# Substitutions in a minibinder designed against 3-oxoacyl-ACP reductase

The target was 3-oxoacyl-ACP reductase from Pseudomonadota.

Target sequence: MLNNQIALVTGASRGIGAAIAKTLGTQGATVIGTATSANGADAITAALKAANVKGIGLALDVTQPEQVDAVLKQIAELYGDVGILVNNAGITKDSVFRKMTPEQWKAVIDTNLNSLFNVTKQVVDGMADGVVV

Starting binder: QPRRLRAAQILREIDPNGRPRVFAFLMWEKDKKTGEYPVEVREFGADAAAAGAYARSQVKKYGSPRLRAVFDLLLPLILQ

Computed backbone of the complex, before any changes:
Amino acid sequence: MLNNQIALVTGASRGIGAAIAKTLGTQGATVIGTATSANGADAITAALKAANVKGIGLALDVTQPEQVDAVLKQIAELYGDVGILVNNAGITKDSVFRKMTPEQWKAVIDTNLNSLFNVTKQVVDGMADGVVV
Amino acid sequence: QPRRLRAAQILREIDPNGRPRVFAFLMWEKDKKTGEYPVEVREFGADAAAAGAYARSQVKKYGSPRLRAVFDLLLPLILQ
């Protein structure tokens, strides 16, 4: 049971991210899901409502630290401190990977790992006993 | 001293040849001496099940009850 837990799921508008958001909500968590666009955020809000899950969709580009800070502040103001982070954003489009040289692929991997580290650190710094998946 | 695991994540990538490359990413509680979060990144090639099993074993050993519960709940979804 995840009652009274606030979960942030990045990249939650479709696919595995949407399934994760729903699963956490069915266990009692308040779910904030993110997408890179306002349309995606609205779709998340509608999906949470349809599933009777507390929470909201928000727009977020996880590669922008200032946006991450703003979203965390907004969540704290509306709901409270995030206790569960799911880093699902950062799944890249197949067409981008399909057209890469080995050097470009390594650069993308390094960027993805750095982004993952930075988002995780940013959120963990604000958690007393939060967890990241 | 026991060190608590704060993050356990599975990263799935596709290499330029279209082959899956799966990583376990682990982050421990901040090291008080350095102020840094220790990190382990371990590659399992295309073997997502091995990556999941490794991460789960580390979560079982070093994770909080909340991390254990959340990771066990979500791992089946992550591995699909």

All structures and binding changes described here were computed, not measured.

## 1. Ala7→Gly and Glu13→Lys

When it came to Ala7→Gly and Glu13→Lys, both in the binder's first strand, predicted binding got better. Glycine gave up most of alanine's contact with target Val132. Lys13 kept glutamate's contacts with target Trp105, Ile109 and Asn112 and added a hydrogen bond to the Gly90 backbone. That longer reach may have helped, though neither substitution was tested alone. This variant became the running best.

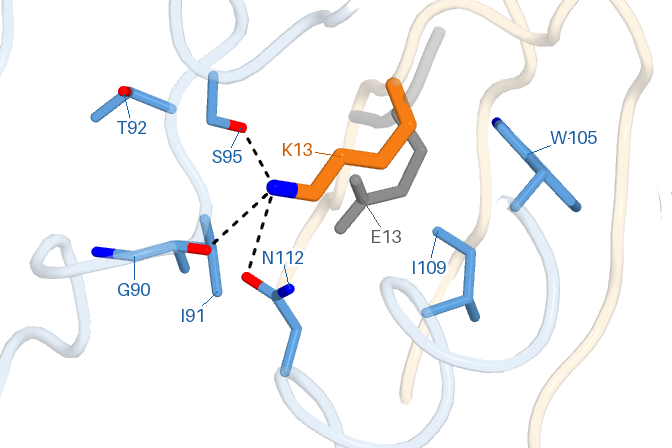
Glu13→Lys near target Gly90, Trp105, Ile109 and Asn112, with the old side chain gray, the new one orange and target residues blue. The close-ups each come from a single predicted structure, whose polar contacts are dashed; the text counts only contacts that most of the models share.

## 2. Gln9→Met and Leu67→Gly

Honestly, the Gln9→Met, Leu67→Gly variant looked like a large step backward in the prediction. In the first strand, methionine stayed against target Asn87 but could not keep glutamine's hydrogen bond to it. In the second helix, glycine nearly abandoned target Val131. Glycine also tends to destabilize helices, so either substitution could have been responsible.

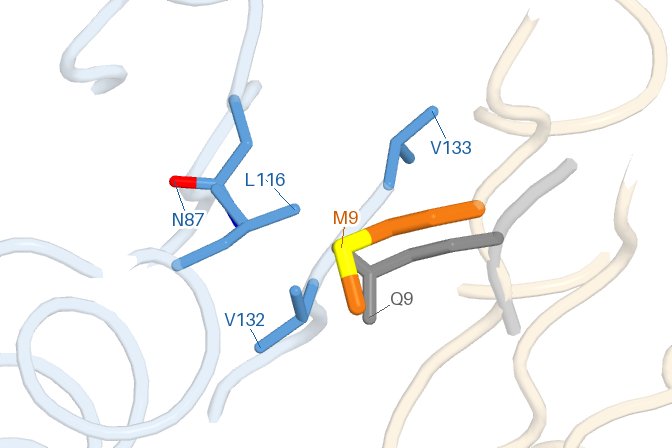
Gln9→Met beside target Asn87, Leu116, Val132 and Val133.

## 3. Arg66→Leu and Ile78→Arg

According to the prediction, the variant with Arg66→Leu and Ile78→Arg bound better than the running best. In the second helix, Leu66 traded arginine's hydrogen bonds and salt bridge to target Asp129 for a seat against Gln5, Ile84 and Val131, a largely nonpolar patch suited to leucine. Ile78 had only grazed the target, whereas Arg78 hydrogen-bonded to the backbone of Asn87 and Val133. Binder Arg4 now paired with Asp129, perhaps replacing the lost bridge. Both substitutions were carried forward.

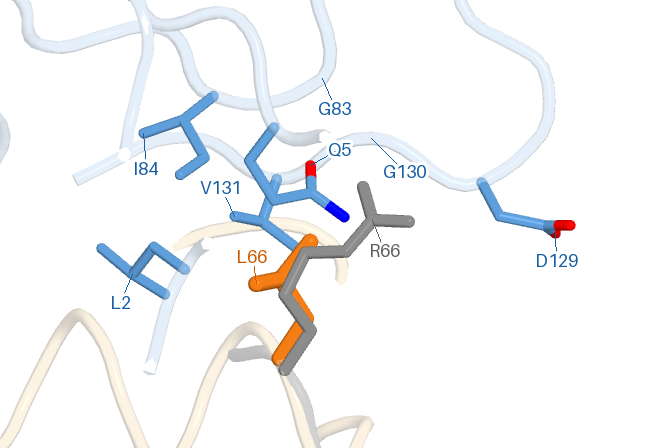
Arg66→Leu among target Gln5, Ile84, Asp129 and Val131.

## 4. Arg21→Lys and Glu36→Arg

Upon Arg21→Lys and Glu36→Arg, the complex was predicted to form about as readily as before. In the second strand, lysine made less contact with target Trp105 than arginine had. Loop residue 36 lost its faint contacts with target Phe117 and Lys121. Neither contact appeared decisive, and the running best was retained.

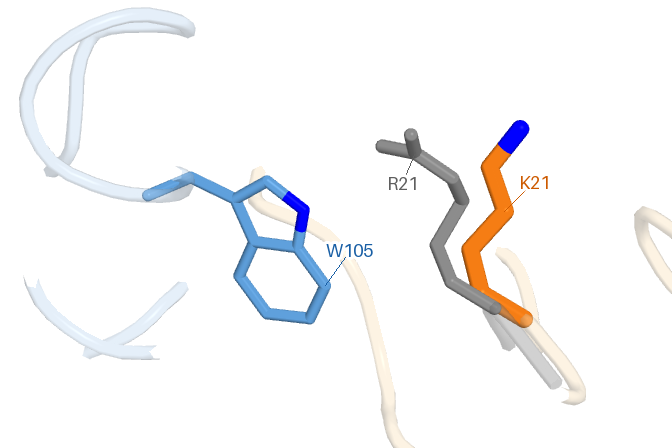
Arg21→Lys next to target Trp105.

## 5. Arg6→Thr, Lys30→Pro and Glu36→Lys

Under Arg6→Thr, Lys30→Pro and Glu36→Lys, the predicted interaction was strongly disfavoured. The binder could not be placed reliably, so its new contacts were unknown. Previously, Arg6 in the first strand had hydrogen-bonded to the backbone of target Gly130 and Val132, and loop residue Lys30 had formed a salt bridge with target Asp125. Changes there seemed likelier causes than the one at peripheral Glu36.

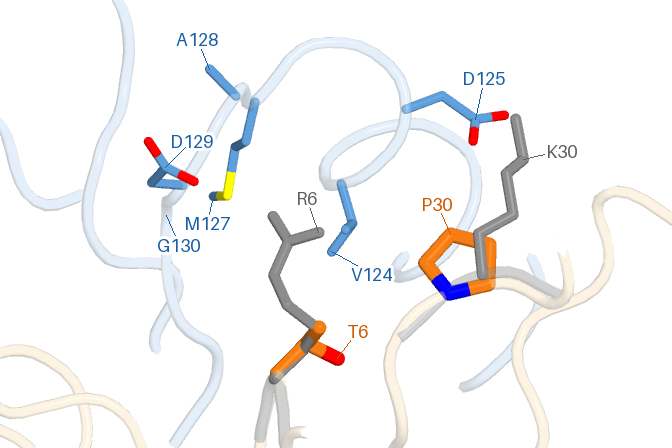
Arg6→Thr and Lys30→Pro laid onto the earlier design's pose, near target Asp125 and Gly130.

## 6. Arg4→Tyr and Phe71→Ile

With Arg4→Tyr and Phe71→Ile, the binder's predicted grip was far looser than before. Ile71, in the second helix, met target Val133 more fully than phenylalanine had. However, the uncharged tyrosine in the opening loop lost Arg4's salt bridge to target Asp129, and binder Val70 slipped off target Leu2. The missing charge pair was a plausible cause.

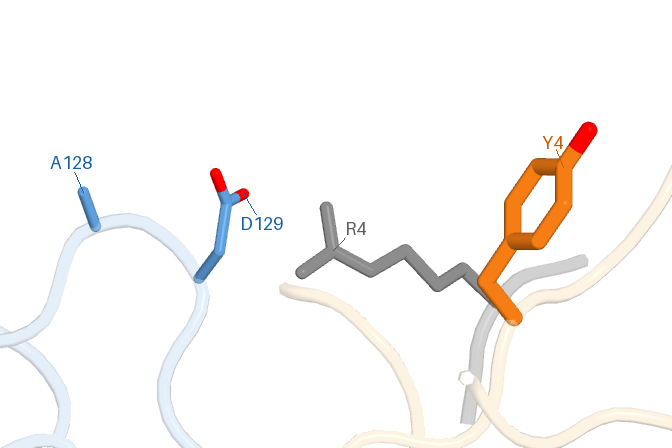
Arg4→Tyr near target Ala128 and Asp129.

## 7. Lys13→Glu, Val39→Met and Ala69→Arg

When it came to Lys13→Glu, Val39→Met and Ala69→Arg, predicted binding improved. The restored Glu13 kept contact with target Ile109 but lost those that lysine had by then made with Ile91 and Asp94. In the third strand, Met39 lay against target Phe117 as valine had, and binder Val41 joined it there. Arg69, in the second helix, brushed target Met1 and Leu2, which alanine had not reached.

Fuller coverage of Phe117 may have helped, and lysine was evidently not essential at position 13. All three substitutions entered the running best.

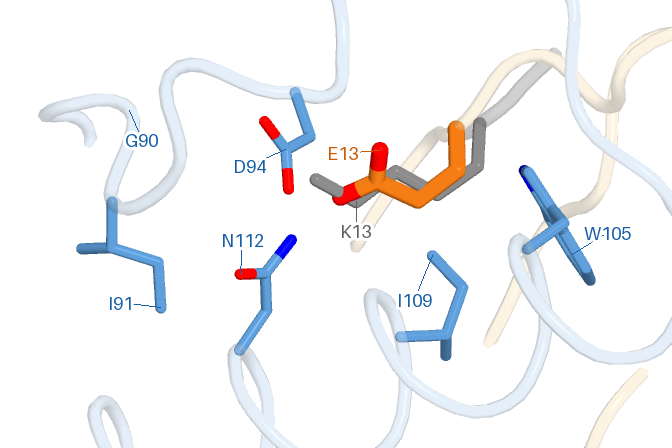
Lys13→Glu near target Ile91, Asp94 and Ile109.

## 8. Gly7→Thr and Leu66→Tyr

Honestly, Gly7→Thr with Leu66→Tyr looked like a major setback for predicted binding. Thr7 gained contact with target Thr120 and Val132, but neighbouring binder Arg6 lost its hydrogen bonds to Gly130 and Val132. Tyr66 hydrogen-bonded to target Gln5 while giving up Ile84. Extra bulk at either site may have disturbed the pairing of binder and target strands.

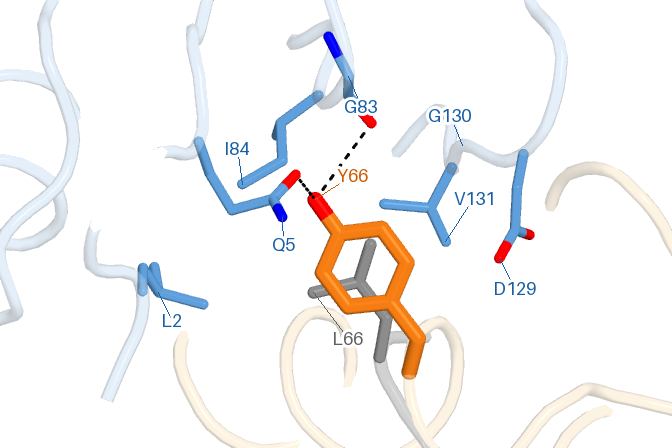
Leu66→Tyr among target Gln5, Ile84 and Val131.

## 9. Pro16→Glu, Ser64→Thr and Arg68→Tyr

According to the prediction, the Pro16→Glu, Ser64→Thr, Arg68→Tyr variant bound worse than the running best. Proline's loop position had rested against target Met100 and Trp105, which glutamate only skimmed, and binder Ile14 lost its backbone hydrogen bond to Trp105. Loop residue 64 still just grazed target Val131, and helix residue 68 still made no lasting contact, so suspicion fell on the loss of the rigid, nonpolar proline.

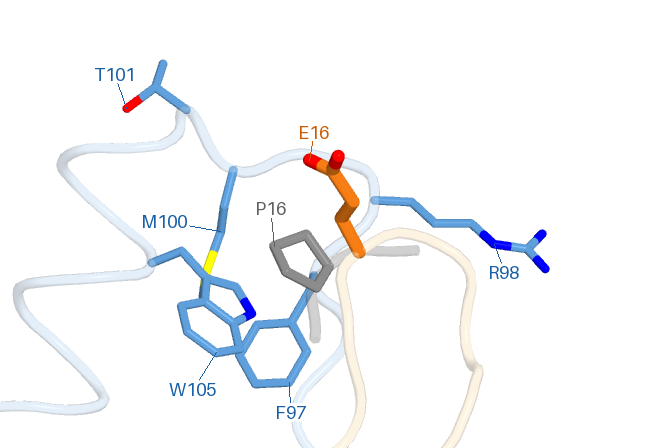
Pro16→Glu near target Phe97, Arg98, Met100 and Trp105.

## 10. Asp15→Leu and Tyr37→Met

Upon Asp15→Leu and Tyr37→Met, the modelled complex formed less readily. Leu15, in the first strand, touched target Trp105 as aspartate had, although binder Arg21 lost that contact. Loop residue Tyr37 had lain against target Lys121 and Val124 and hydrogen-bonded to Asp125. Methionine, lacking both ring and hydroxyl, kept only Val124, which may explain the decline.

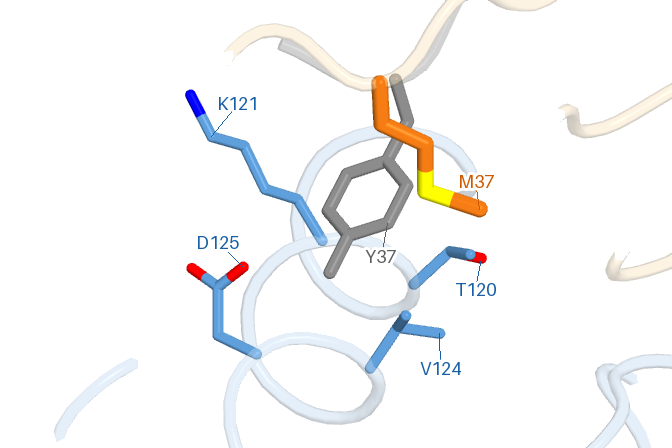
Tyr37→Met beside target Lys121, Val124 and Asp125.

## 11. Pro16→Asp and Tyr37→Asn

Under Pro16→Asp and Tyr37→Asn, interaction with the target was predicted to be heavily disfavoured. Asp16 left target Met100 and Trp105 for glancing contacts with Phe97, Arg98 and Lys99, and binder Ile14 again lost its hydrogen bond. Asn37 retained only a trace of contact with target Val124. Short polar side chains apparently could not replace these rings.

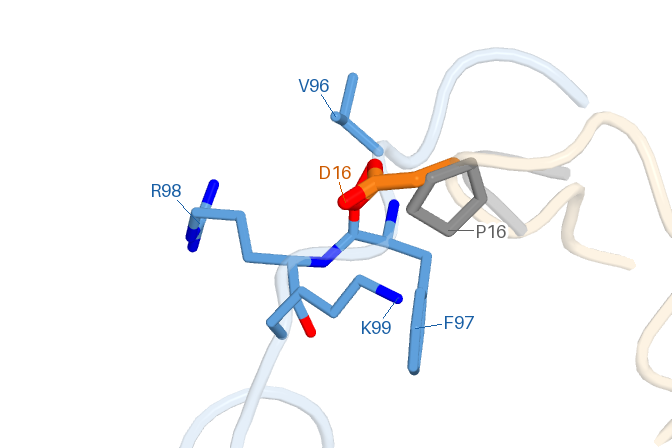
Pro16→Asp near target Phe97, Arg98 and Lys99, with the old binder laid onto the new pose.

## 12. Arg6→Tyr and Phe23→Val

With Arg6→Tyr and Phe23→Val, the computed grip on the target was looser. Tyr6 kept the backbone pairing with target Val132 and leaned on Val124, but lost the hydrogen bond to Gly130. In the second strand, the smaller Val23 no longer reached target Trp105, which phenylalanine had covered. Either loss could have mattered.

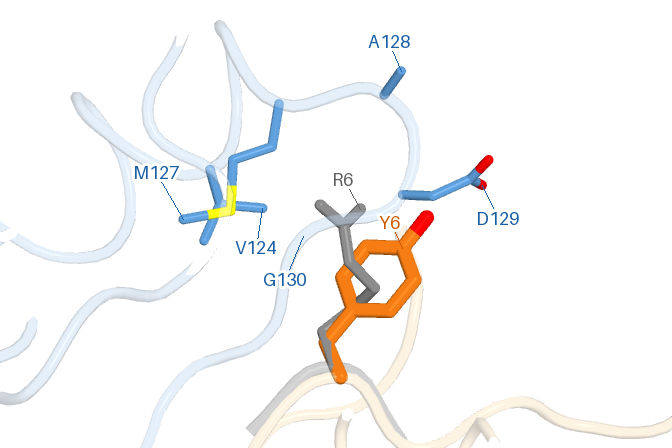
Arg6→Tyr near target Val124 and Gly130.

## 13. Arg4→Glu, Arg6→Val and Glu36→Ala

When it came to Arg4→Glu, Arg6→Val and Glu36→Ala, predicted binding got worse. Glu4 carried the same charge as target Asp129, and the salt bridge disappeared. Val6 preserved the backbone pairing with target Val132 but had no side-chain donor for Gly130. Ala36 gave up only a faint touch on target Lys121, so the arginines were probably the greater loss.

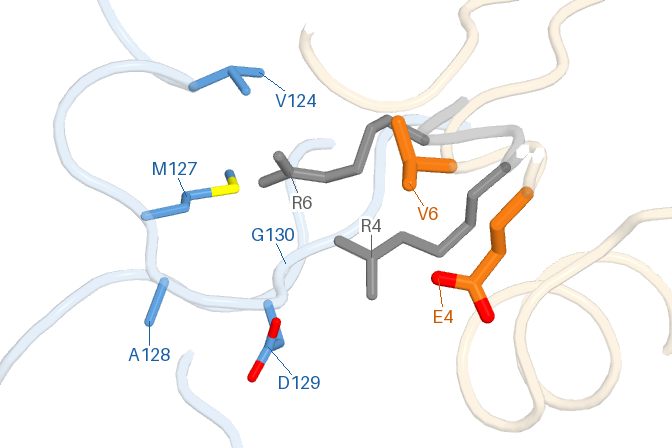
Arg6→Val and Arg4→Glu near target Asp129 and Gly130.

## 14. Arg6→Lys and Gly18→Ala

Honestly, the Arg6→Lys, Gly18→Ala variant looked like a big step backward in the prediction. No trustworthy bound arrangement emerged. Lysine kept the charge but lacked the guanidinium group with which arginine could reach target Gly130. Gly18, in the second strand, had only brushed target Arg98, though alanine might have strained the binder's backbone there. The contacts could not settle the cause.

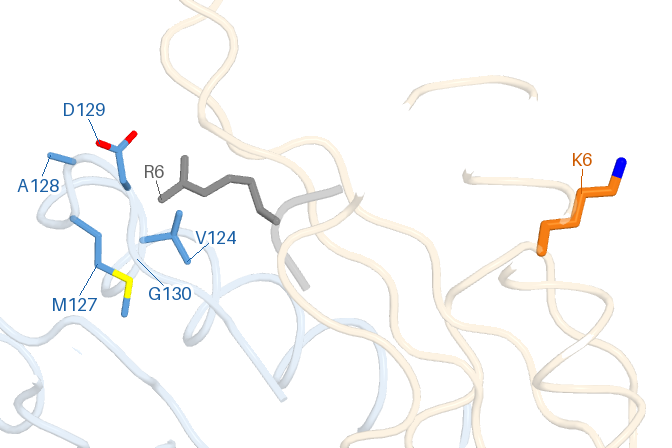
Arg6→Lys laid onto the earlier design's pose, near target Asp129 and Gly130.

## 15. Asp15→Phe, Met39→Leu and Leu73→Arg

According to the prediction, Asp15→Phe, Met39→Leu and Leu73→Arg together weakened binding. Phe15 and Leu39 kept their predecessors' contacts with target Trp105 and Phe117, respectively. In the second helix, Arg73 hydrogen-bonded to target Gln27 but lost leucine's contact with Thr23. Binder Phe25 also shifted from target Leu116 and Phe117 to Leu113, and binder Ile14 lost its bond to Trp105. The new hydrogen bond apparently did not offset these losses.

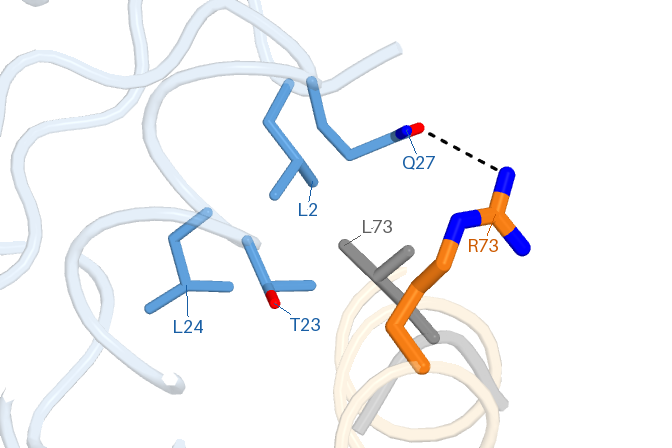
Leu73→Arg beside target Thr23 and Gln27.

## 16. Ala8→Leu, Gln9→His and Lys30→Met

Upon Ala8→Leu, Gln9→His and Lys30→Met, the complex was predicted to form far less readily. Leu8 kept alanine's backbone pairing with target Val132. His9 lost the hydrogen bond to target Asn87, as methionine had, along with contact with Val133. Neutral Met30 lost the salt bridge to target Asp125, and binder Tyr37 let go of both Asp125 and Lys121. Losing several polar anchors at once probably contributed.

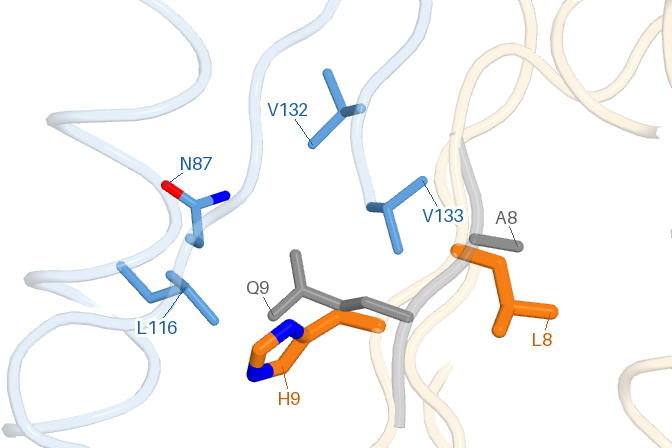
Gln9→His and Ala8→Leu near target Asn87, Leu116, Val132 and Val133.

## 17. Arg4→Tyr, Arg6→Trp and Arg69→Val

Under Arg4→Tyr, Arg6→Trp and Arg69→Val, the modelled interaction was strongly disfavoured. Tyr4 again lost the salt bridge to target Asp129. Trp6 spread over target Val124, Asp129 and Gly130 without arginine's hydrogen bond to Gly130, while Val69 made firmer contact with target Met1. Added nonpolar contact seemed a poor exchange for the polar bonds at this loop.

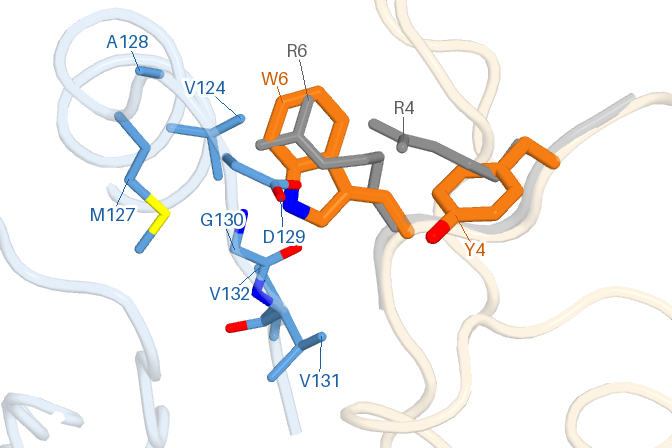
Arg6→Trp and Arg4→Tyr near target Val124, Asp129 and Gly130.

## 18. Pro16→Met and Lys30→His

With Pro16→Met and Lys30→His, the predicted grip was looser than before. Met16 kept target Trp105 but exchanged Met100 for Pro102. Histidine, shorter than lysine and mostly neutral, lost the salt bridge to target Asp125. Binder Phe25 and Val41 also came off target Phe117, suggesting that the effects spread beyond the two loops.

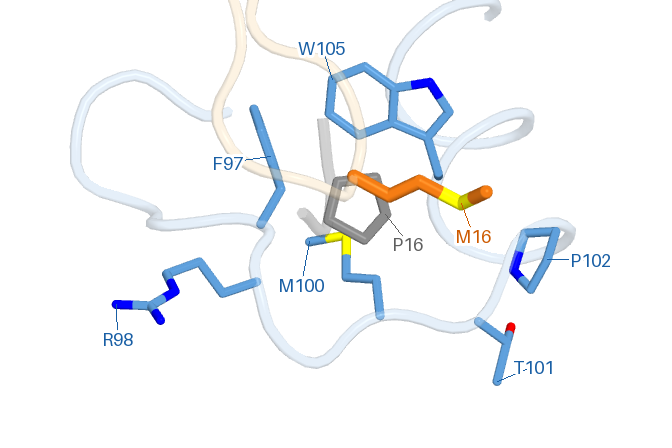
Pro16→Met near target Met100, Pro102 and Trp105.

## 19. Arg69→Tyr, Leu73→Asp and Leu74→Val

When it came to Arg69→Tyr, Leu73→Asp and Leu74→Val, all in the second helix, predicted binding got much worse. Tyr69 settled against target Met1 and Leu2 and hydrogen-bonded to Gln27 and the Met1 backbone. However, Asp73 lost target Thr23 and Gln27, and the shorter Val74 kept Leu24 but lost Ile20. The leucines' coverage of this target helix probably mattered more than tyrosine's gains.

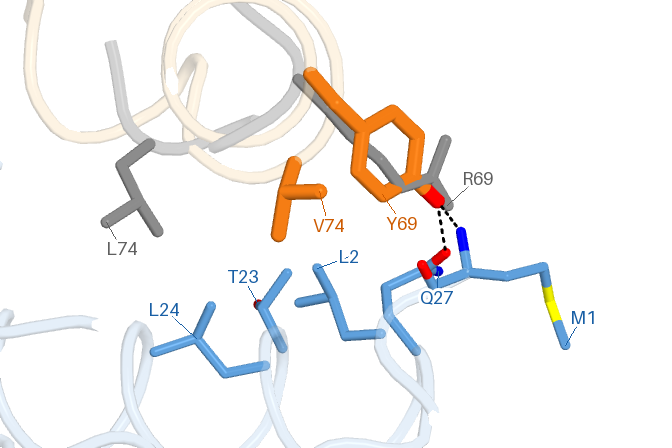
Leu74→Val and Arg69→Tyr near target Met1, Leu2, Leu24 and Gln27, with the old binder laid onto the new pose.

## The final design

Variant 7 was the overall best, with a confidently modelled interface and far better predicted binding than the start. It carried Ala7→Gly, Val39→Met, Arg66→Leu, Ala69→Arg and Ile78→Arg, with position 13 back at glutamate.

Final binder: QPRRLRGAQILREIDPNGRPRVFAFLMWEKDKKTGEYPMEVREFGADAAAAGAYARSQVKKYGSPLLRRVFDLLLPLRLQ

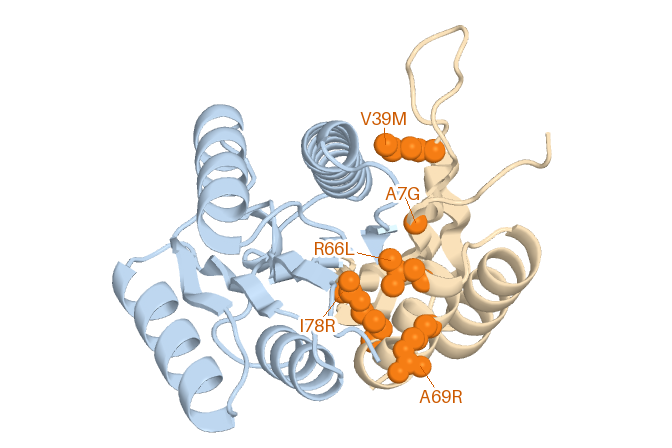
The final complex, with the target pale blue, the binder pale orange and side chains that differ from the start shown as orange spheres.

## What the predictions favoured

Substitutions always came in groups, so these preferences were inferred from patterns.

The predictions favoured a first strand paired with target Val132 through the backbone of binder Arg6 and Ala8, with a small residue between them. Polar side chains surrounded this pairing: binder Arg4 met target Asp129, Arg6 met Gly130, Gln9 met Asn87, and Lys30 and Tyr37 met Asp125. Every variant that replaced one of these five fared worse. Binder Arg78 added bonds to the backbone of target Asn87 and Val133.

Elsewhere, they mostly favoured nonpolar coverage. Binder Pro16 and Phe23 lay against target Trp105, while binder Phe25, Met39 and Val41 shared target Phe117. On the second helix, Leu66 and Val70 covered target Ile84 and its neighbours, and Leu73, Leu74 and Leu77 lined the target helix from Ala19 to Gln27. Binder position 13 accepted either charge.

The changes to avoid, by these predictions, were removing the positive charges facing target Asp125 and Asp129, replacing binder Pro16 or Tyr37, crowding positions 7 and 66 together, and swapping the helix's interface leucines for smaller or charged residues.